Antibody Fv mutations against integration host factor

The target was integration host factor from Actinomycetes.

Target sequence: MAMPELTPEQRERALAKALEMRRARAAFVASLKSGEVTMAQALAQAKENPVIGKTRVRQALRALPGWGVARVDALMEIVKIPDSRRLAGLGKSQCESLLRGLREDPLGNA

Starting Fv, numbered sequentially along each chain: VH: QVQLVQSGAEVKKPGASVKVSCKASGYTFTSLNFNWVRQAPGQGLEWIGWIEAGNGLTKYNEKFKGRVTMTRDTSISTAYMELSRLRSDDTAVYYCATPDYDSGDGFAYWGQGTLVTVSS VL: DIQMTQSPSSLSASVGDRVTITCKASQNIYKLLAWFQQKPGKAPKALIYSASNLQSGVPSRFSGSGSGTDFTLTISSLQPEDFATYYCQQAWLRASTFGQGTKLEIK

Computed backbone of the complex, before any changes:
């Protein structure tokens, strides 16, 4: 055997779990969009909550009201966040810089 | 999609206050960022400040700080701008405007404007 | 604060002309620039967001370009309904600022 195959039960369980994670992420993104969850709250939970932590930074920022492609691109460039980075992968200084850019004018006097 | 309807024209004397309203429909009110912009007769556009409808946080142009207060009432989907100690050079059309929710970087939606005339 | 300077302050042009209006920011605003059209007695109308993206319903003869500090609005073939005042807006800082406007008049 070059590689093992999943049983029918293992395939069904994997699909159900993937669907559950997809729904949970969609709900998280919707909560950012509505303001129910702030980015500060999301970052605080990112290392403990895999739904939040595995969400790409770009996707989370794009969910925020008023944060379109151009503004997200600019902020990620300023903070030096790679395009593929996930919320759990942000260092402490990156989180602080990101939150500053969201609450205050980026590059403005703090 | 977002509609912004403002209160009617006002005539005020110097020293008075004016409160302009902006009722929003067509989108979730608490997700909107309301900006106030004015235009004096024959002049350009001047940004006054913004209020985030969801949390009530504000930012004011320093020119108006101390004379402007922005509030909102989420129960009736309405944002307000109050300007106090009016002077004749406050005569202008006052607009509310919101960025597009998805794009987020320009004022996609504008109210019809509210003329405020300050005369003795 | 970010200062926005438009050029020219006014211009006269004929129907069918290619028109270019420029806007300069006092500091880097990346692509966070919007363009507006305003006719007398009316609220401004959004034309362009993010420097080059057309707002829905805006004719394709309008285009925008630029990034950083230098931005351009172009009308490729001027129509009678395009005679208006045009404003740029920096949208990078949430304390927005506008250019002084460019009045486009019929020759």

All structures and binding effects described here were predicted by computation, and none was measured.

Trial 1 changed light-chain Leu93 to Phe, and predicted binding was improved. In CDR-L3, the leucine had rested against only target Pro106, whereas the phenylalanine also reached target Trp67, Arg71, Ala74 and Leu75. The larger ring probably filled this mostly nonpolar patch better. The pose shifted, and light-chain Trp92 traded a hydrogen bond to target Arg71 for one to target Asp105. This design became the template, the running best on which further mutations were made.

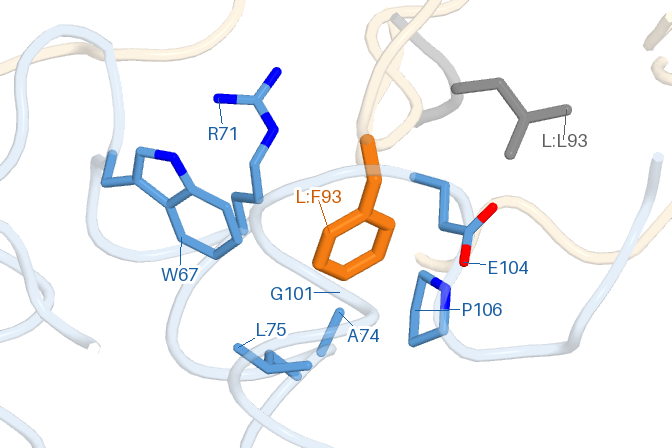
Light-chain Leu93 (gray) to Phe (orange), with target residues including Trp67, Leu75 and Pro106 in blue. Throughout, dashed lines are the polar contacts of just the one model drawn; a bond that most other predictions lack is treated as absent in the text.

Trial 2 combined heavy-chain Tyr101 to Asn with light-chain Phe93 to Glu. Predicted binding was greatly reduced, and the template was kept. The asparagine only grazed target Lys33, where the tyrosine had packed, and the glutamate gave up nearly all the phenylalanine's contacts. A carboxylate likely suited that nonpolar patch poorly, though either lost ring could have mattered.

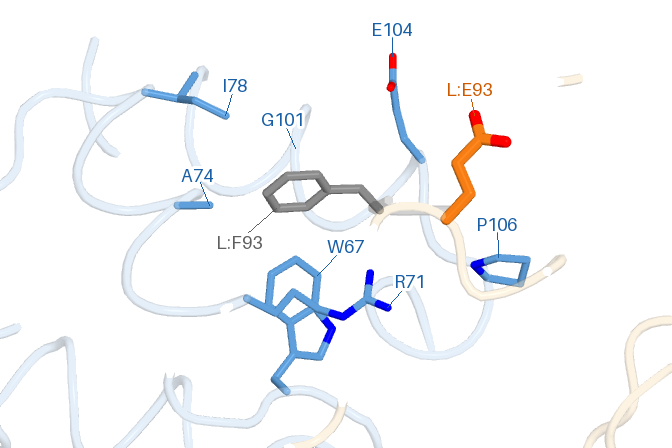
Light-chain Phe93 to Glu, near target Trp67, Arg71 and Pro106.

Trial 3, heavy-chain Asp105 to Tyr with light-chain Trp92 to Arg, was far inferior to the template by the score. The aspartate had lightly touched target Ala70 and Arg71, and the tryptophan had lain against target Ile78, Asp105 and Leu107. The variant could not be placed reliably, so its contacts offered no explanation.

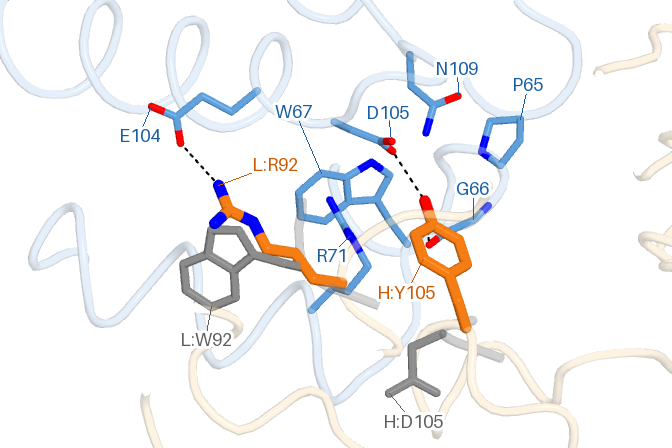
Light-chain Trp92 to Arg and heavy-chain Asp105 to Tyr, with target Trp67, Arg71 and Asp105.

In trial 4, heavy-chain Ser31 to Trp and Asp105 to His sharply reduced predicted binding and were dropped. The tryptophan in CDR-H1 still touched target Lys33 but lacked the serine's hydrogen bond to its backbone. The histidine, like the aspartate, only skimmed target Ala70 and Arg71, and light-chain Arg94 lost contact with target Glu104. Losing the hydrogen bond, or the negative charge near target Arg71, may have contributed.

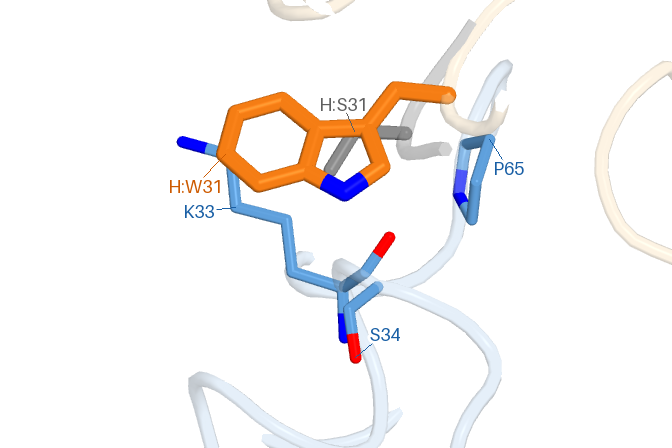
Heavy-chain Ser31 to Trp, beside target Lys33, Ser34 and Pro65.

Trial 5 paired heavy-chain Asn33 to Leu with light-chain Ala91 to Gly. The result was superior by the score and became the template. The asparagine had made no lasting contact, but the leucine settled against target Pro65, a natural partner for a nonpolar side chain. The glycine kept the alanine's backbone hydrogen bond to target Arg71. Heavy-chain Lys59 and Asp105 also gained hydrogen bonds to the target backbone at Arg103 and Gly68, respectively. Either mutation could have contributed.

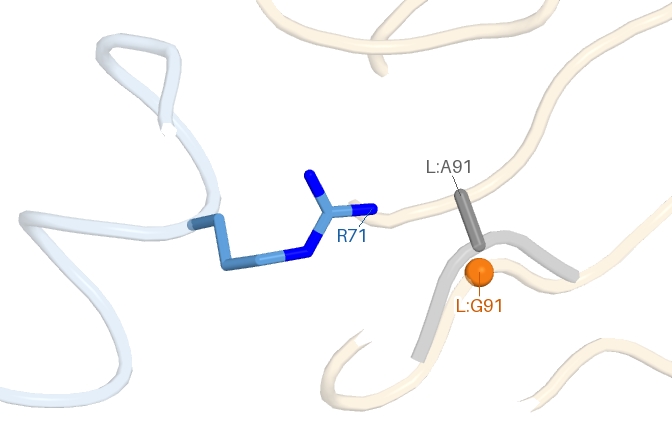
Light-chain Ala91 to Gly, beside target Arg71.

Trial 6 changed heavy-chain Asp105 to Asn and light-chain Trp92 to Phe, which reduced predicted binding. In the template, the aspartate formed a salt bridge with target Arg71 and hydrogen bonds to the backbone of target Gly68 and Ala70. The neutral asparagine held none of these. The phenylalanine still met target Ile78 but lacked the indole NH to bond with target Asp105. Both polar losses were plausible causes, and neither mutation was kept.

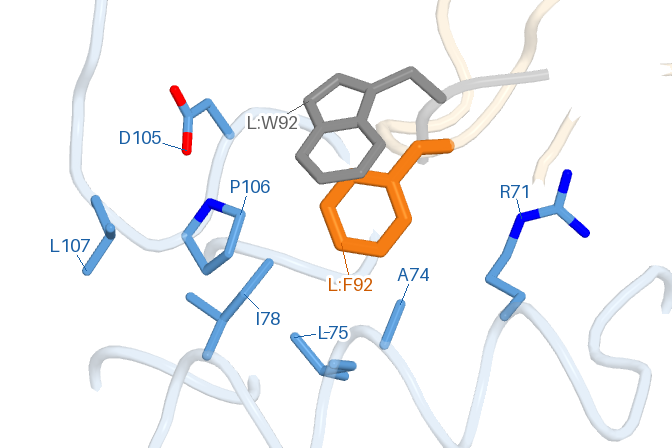
Light-chain Trp92 to Phe, near target Ile78, Asp105 and Pro106.

With heavy-chain Leu57 to Met in trial 7, predicted binding was essentially unchanged, as was the template. The flexible methionine in CDR-H2 lay against target Arg103, which the leucine had hardly reached, but the added contact brought no evident benefit.

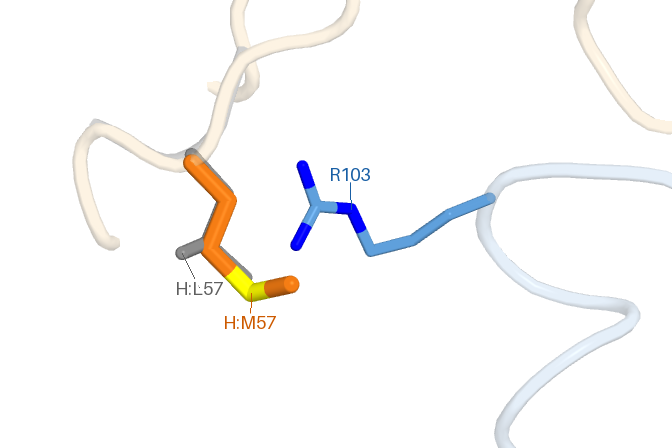
Heavy-chain Leu57 to Met, beside target Arg103.

Trial 8, light-chain Gly91 to Thr, was about level with the template by the score and was not adopted. Both residues hydrogen-bonded to target Arg71 through their own backbone, which probably explained why a small side chain could be added with little effect.

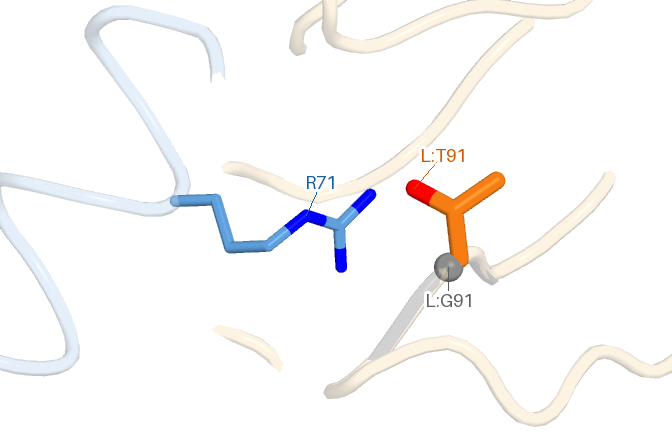
Light-chain Gly91 to Thr, beside target Arg71.

Trial 9 changed heavy-chain Leu33 to Ala and light-chain Gly91 to Ala. Predicted binding was reduced, so the template stayed. The light-chain backbone bond to target Arg71 survived, but the shortened heavy-chain residue no longer reached target Pro65. Since light-chain position 91 had tolerated threonine, losing the leucine seemed the likelier cause.

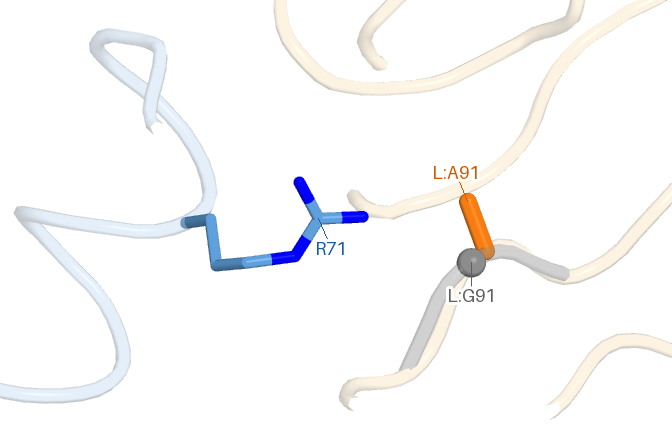
Light-chain Gly91 to Ala, beside target Arg71.

Light-chain Phe93 to Ser, in trial 10, was inferior to the template by the score. The ring had nestled among target Trp67, Leu75, Ile78, Gly101 and Pro106, while the small, polar serine merely brushed target Arg71 and Glu104. Heavy-chain Leu33 also came away from target Pro65. This single mutation supported the inference that the patch favored a large hydrophobic group.

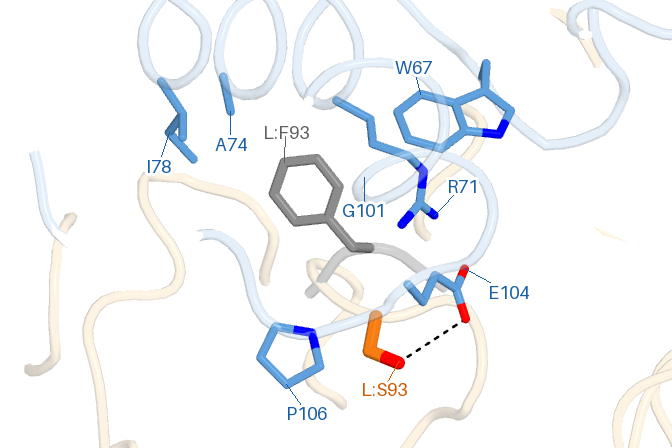
Light-chain Phe93 to Ser, near target Trp67, Ile78 and Pro106.

Trial 11 introduced light-chain Trp92 to Asn and Phe93 to Arg. Predicted binding was strongly reduced, and both were discarded. In a shifted pose, the asparagine touched target Leu107 instead of Ile78 and Asp105. The arginine reached target Trp67, Arg71 and Asp105 and bonded to the backbone of target Pro65, but lost target Leu75, Ile78, Gly101 and Pro106. New polar contacts apparently could not replace the nonpolar packing.

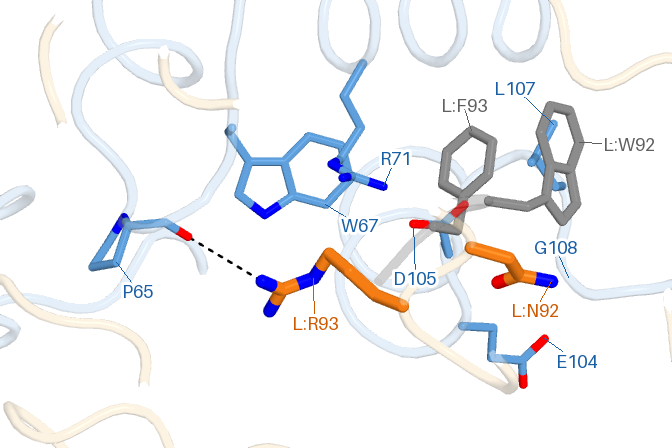
Light-chain Trp92 to Asn and Phe93 to Arg near target Trp67, Asp105 and Leu107, with the template overlaid on the new pose.

In trial 12, heavy-chain Leu33 to Tyr and Pro99 to Ser left predicted binding about the same, and the template was retained. The tyrosine covered target Pro65, as the leucine had, and added Gly66. The serine lost the proline's faint contact with that glycine. An aromatic ring seemed acceptable at heavy-chain position 33, although the two effects might have offset each other.

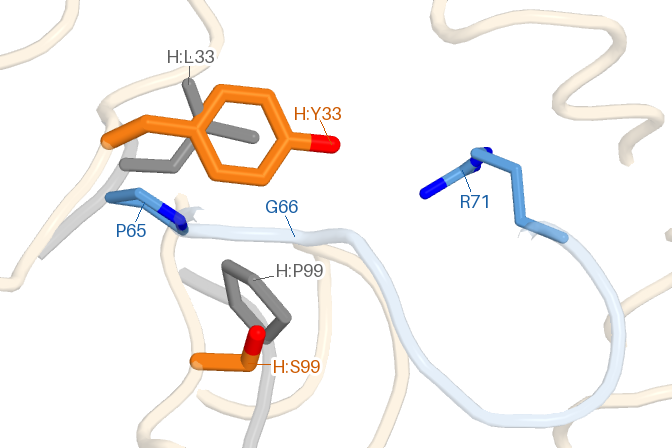
Heavy-chain Leu33 to Tyr and Pro99 to Ser, with target Pro65, Gly66 and Arg71.

Trial 13 joined heavy-chain Gly104 to Asp with light-chain Arg94 to Asp and was far inferior to the template by the score. Where the glycine had made only slight contact, heavy-chain Asp104 hydrogen-bonded to the target backbone from Gly68 to Arg71. Its neighbor, heavy-chain Asp105, lost its own bonds there, suggesting that the two competed for one site. Light-chain Asp94 lost the arginine's bonds to the backbone of target Pro65 and Leu102 and its packing against target Trp67 and Arg71, another plausible cost.

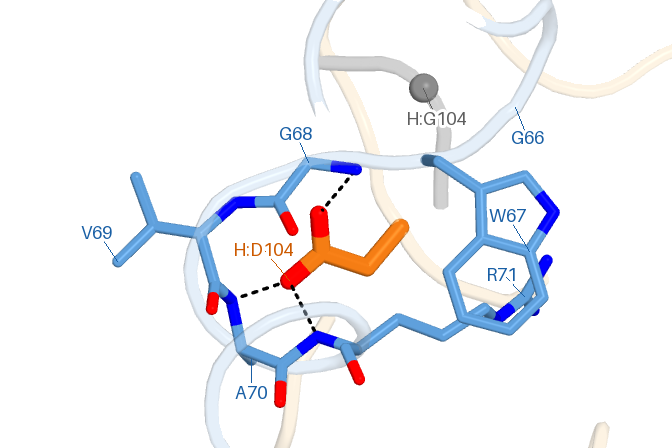
Heavy-chain Gly104 to Asp along target Gly66 to Arg71, with the template overlaid on the new pose.

Trial 14 changed light-chain Ser50 to Trp. Predicted binding was greatly reduced, and the template stood. The CDR-L2 serine had sat just within reach of target Ala70. No dependable pose emerged for the variant, so crowding by the bulky indole remained only a possibility.

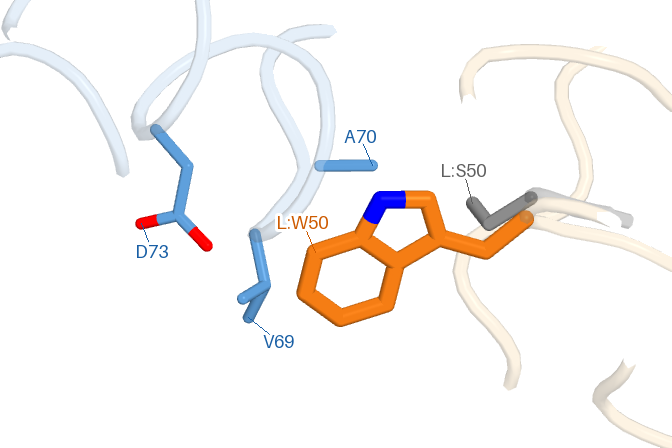
Light-chain Ser50 to Trp near target Val69, Ala70 and Asp73, with the variant overlaid on the template's pose.

Heavy-chain Lys59 to Gln and light-chain Leu32 to Arg made trial 15 far inferior to the template by the score. The lysine had bonded to the backbone of target Arg103, and the leucine had rested on target Ala70 and Arg71. A positive charge beside target Arg71 may have been unfavorable, but the variant's placement was too uncertain to tell.

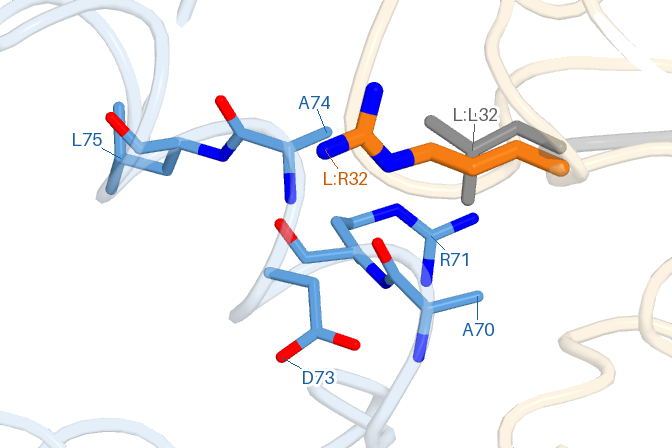
Light-chain Leu32 to Arg near target Ala70, Arg71 and Ala74, with the variant overlaid on the template's pose.

Trial 16 combined heavy-chain Gly104 to Asp with light-chain Phe93 to Ser. Predicted binding was sharply reduced, and neither was kept. The aspartate again bonded to the target backbone from Gly68 to Arg71, while heavy-chain Asp105 lost target Gly68 and the serine vacated the nonpolar patch. The drop exceeded that for the serine alone, suggesting that the aspartate carried a cost despite its hydrogen bonds, perhaps from burying a charge or losing glycine's flexibility.

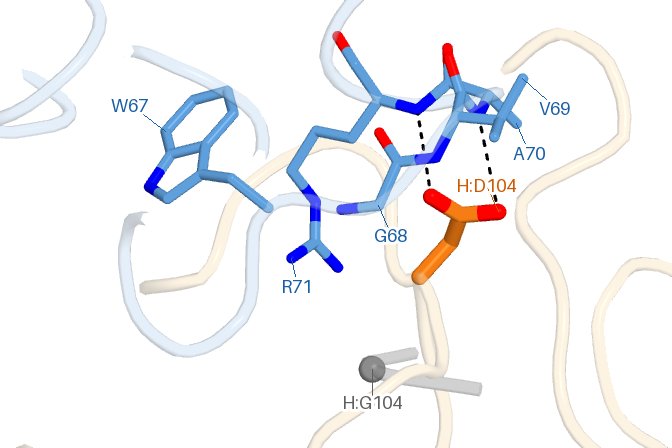
Heavy-chain Gly104 to Asp along target Trp67 to Arg71, with the template overlaid on the new pose.

Trial 17 changed heavy-chain Ser103 to Gln and light-chain Trp92 to Leu. Predicted binding was improved, and both entered the template. The glutamine, like the serine, only skirted target Gly68 and Val69. The leucine gave up the tryptophan's bond to target Asp105 and lightly touched target Ala74 and Ile78. These local contacts did not explain the gain. Elsewhere, heavy-chain Tyr101 regained packing against target Lys33 and a bond to the backbone of target Ala63, which may have helped, although heavy-chain Leu33, Lys59 and Asp105 lost contacts gained in trial 5.

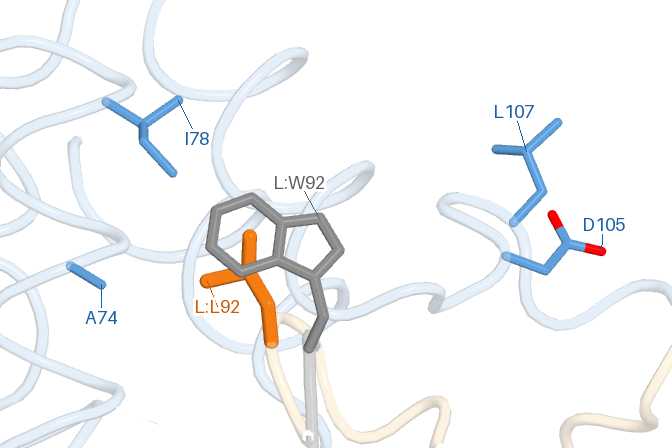
Light-chain Trp92 to Leu, near target Ala74, Ile78, Asp105 and Leu107.

The design from trial 17 was the best overall, far superior to the start by the score and with a confidently predicted interface. It carried heavy-chain Asn33 to Leu and Ser103 to Gln, and light-chain Ala91 to Gly, Trp92 to Leu and Leu93 to Phe.

Final sequence: VH: QVQLVQSGAEVKKPGASVKVSCKASGYTFTSLLFNWVRQAPGQGLEWIGWIEAGNGLTKYNEKFKGRVTMTRDTSISTAYMELSRLRSDDTAVYYCATPDYDQGDGFAYWGQGTLVTVSS VL: DIQMTQSPSSLSASVGDRVTITCKASQNIYKLLAWFQQKPGKAPKALIYSASNLQSGVPSRFSGSGSGTDFTLTISSLQPEDFATYYCQQGLFRASTFGQGTKLEIK

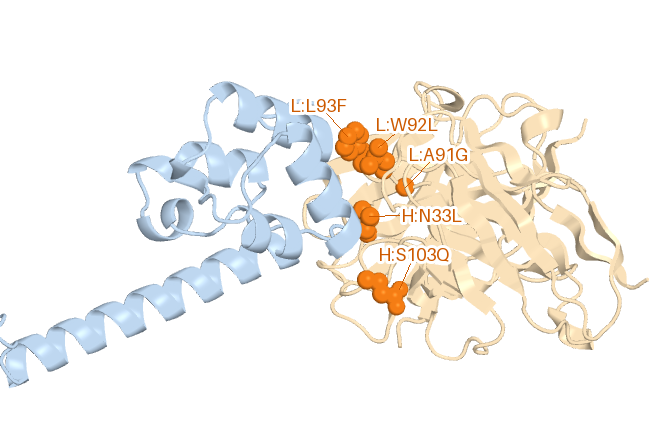
The final complex, with the target pale blue, the binder pale orange and side chains that differ from the start as orange spheres.

The predictions most clearly favored a large hydrophobic ring, phenylalanine, at light-chain position 93, which finished against target Ile78 and Gly101. Light-chain Tyr30 and Leu32 covered the target helix from Ala70 to Ile78, while the long side chain of light-chain Arg94 bonded to the backbone of target Pro65 and Leu102. Target Arg71 was held by the backbones of light-chain position 91, where glycine or threonine served, and heavy-chain position 104, where glycine appeared preferable to aspartate. Heavy-chain Tyr27, Ser31 and Tyr101 supplied hydrogen bonds and packing around target Lys33. Paired mutations gave weaker support for leucine or tyrosine at heavy-chain position 33, aspartate at heavy-chain 105, and light-chain Leu92 together with heavy-chain Gln103.

The predictions disfavored serine at light-chain position 93 and tryptophan at light-chain 50. In combination with other mutations, they also disfavored charged residues at light-chain 32, 92 and 93 and charge reversal at light-chain 94. Overall, they favored preserving nonpolar packing and existing backbone bonds over adding polar contacts at their expense.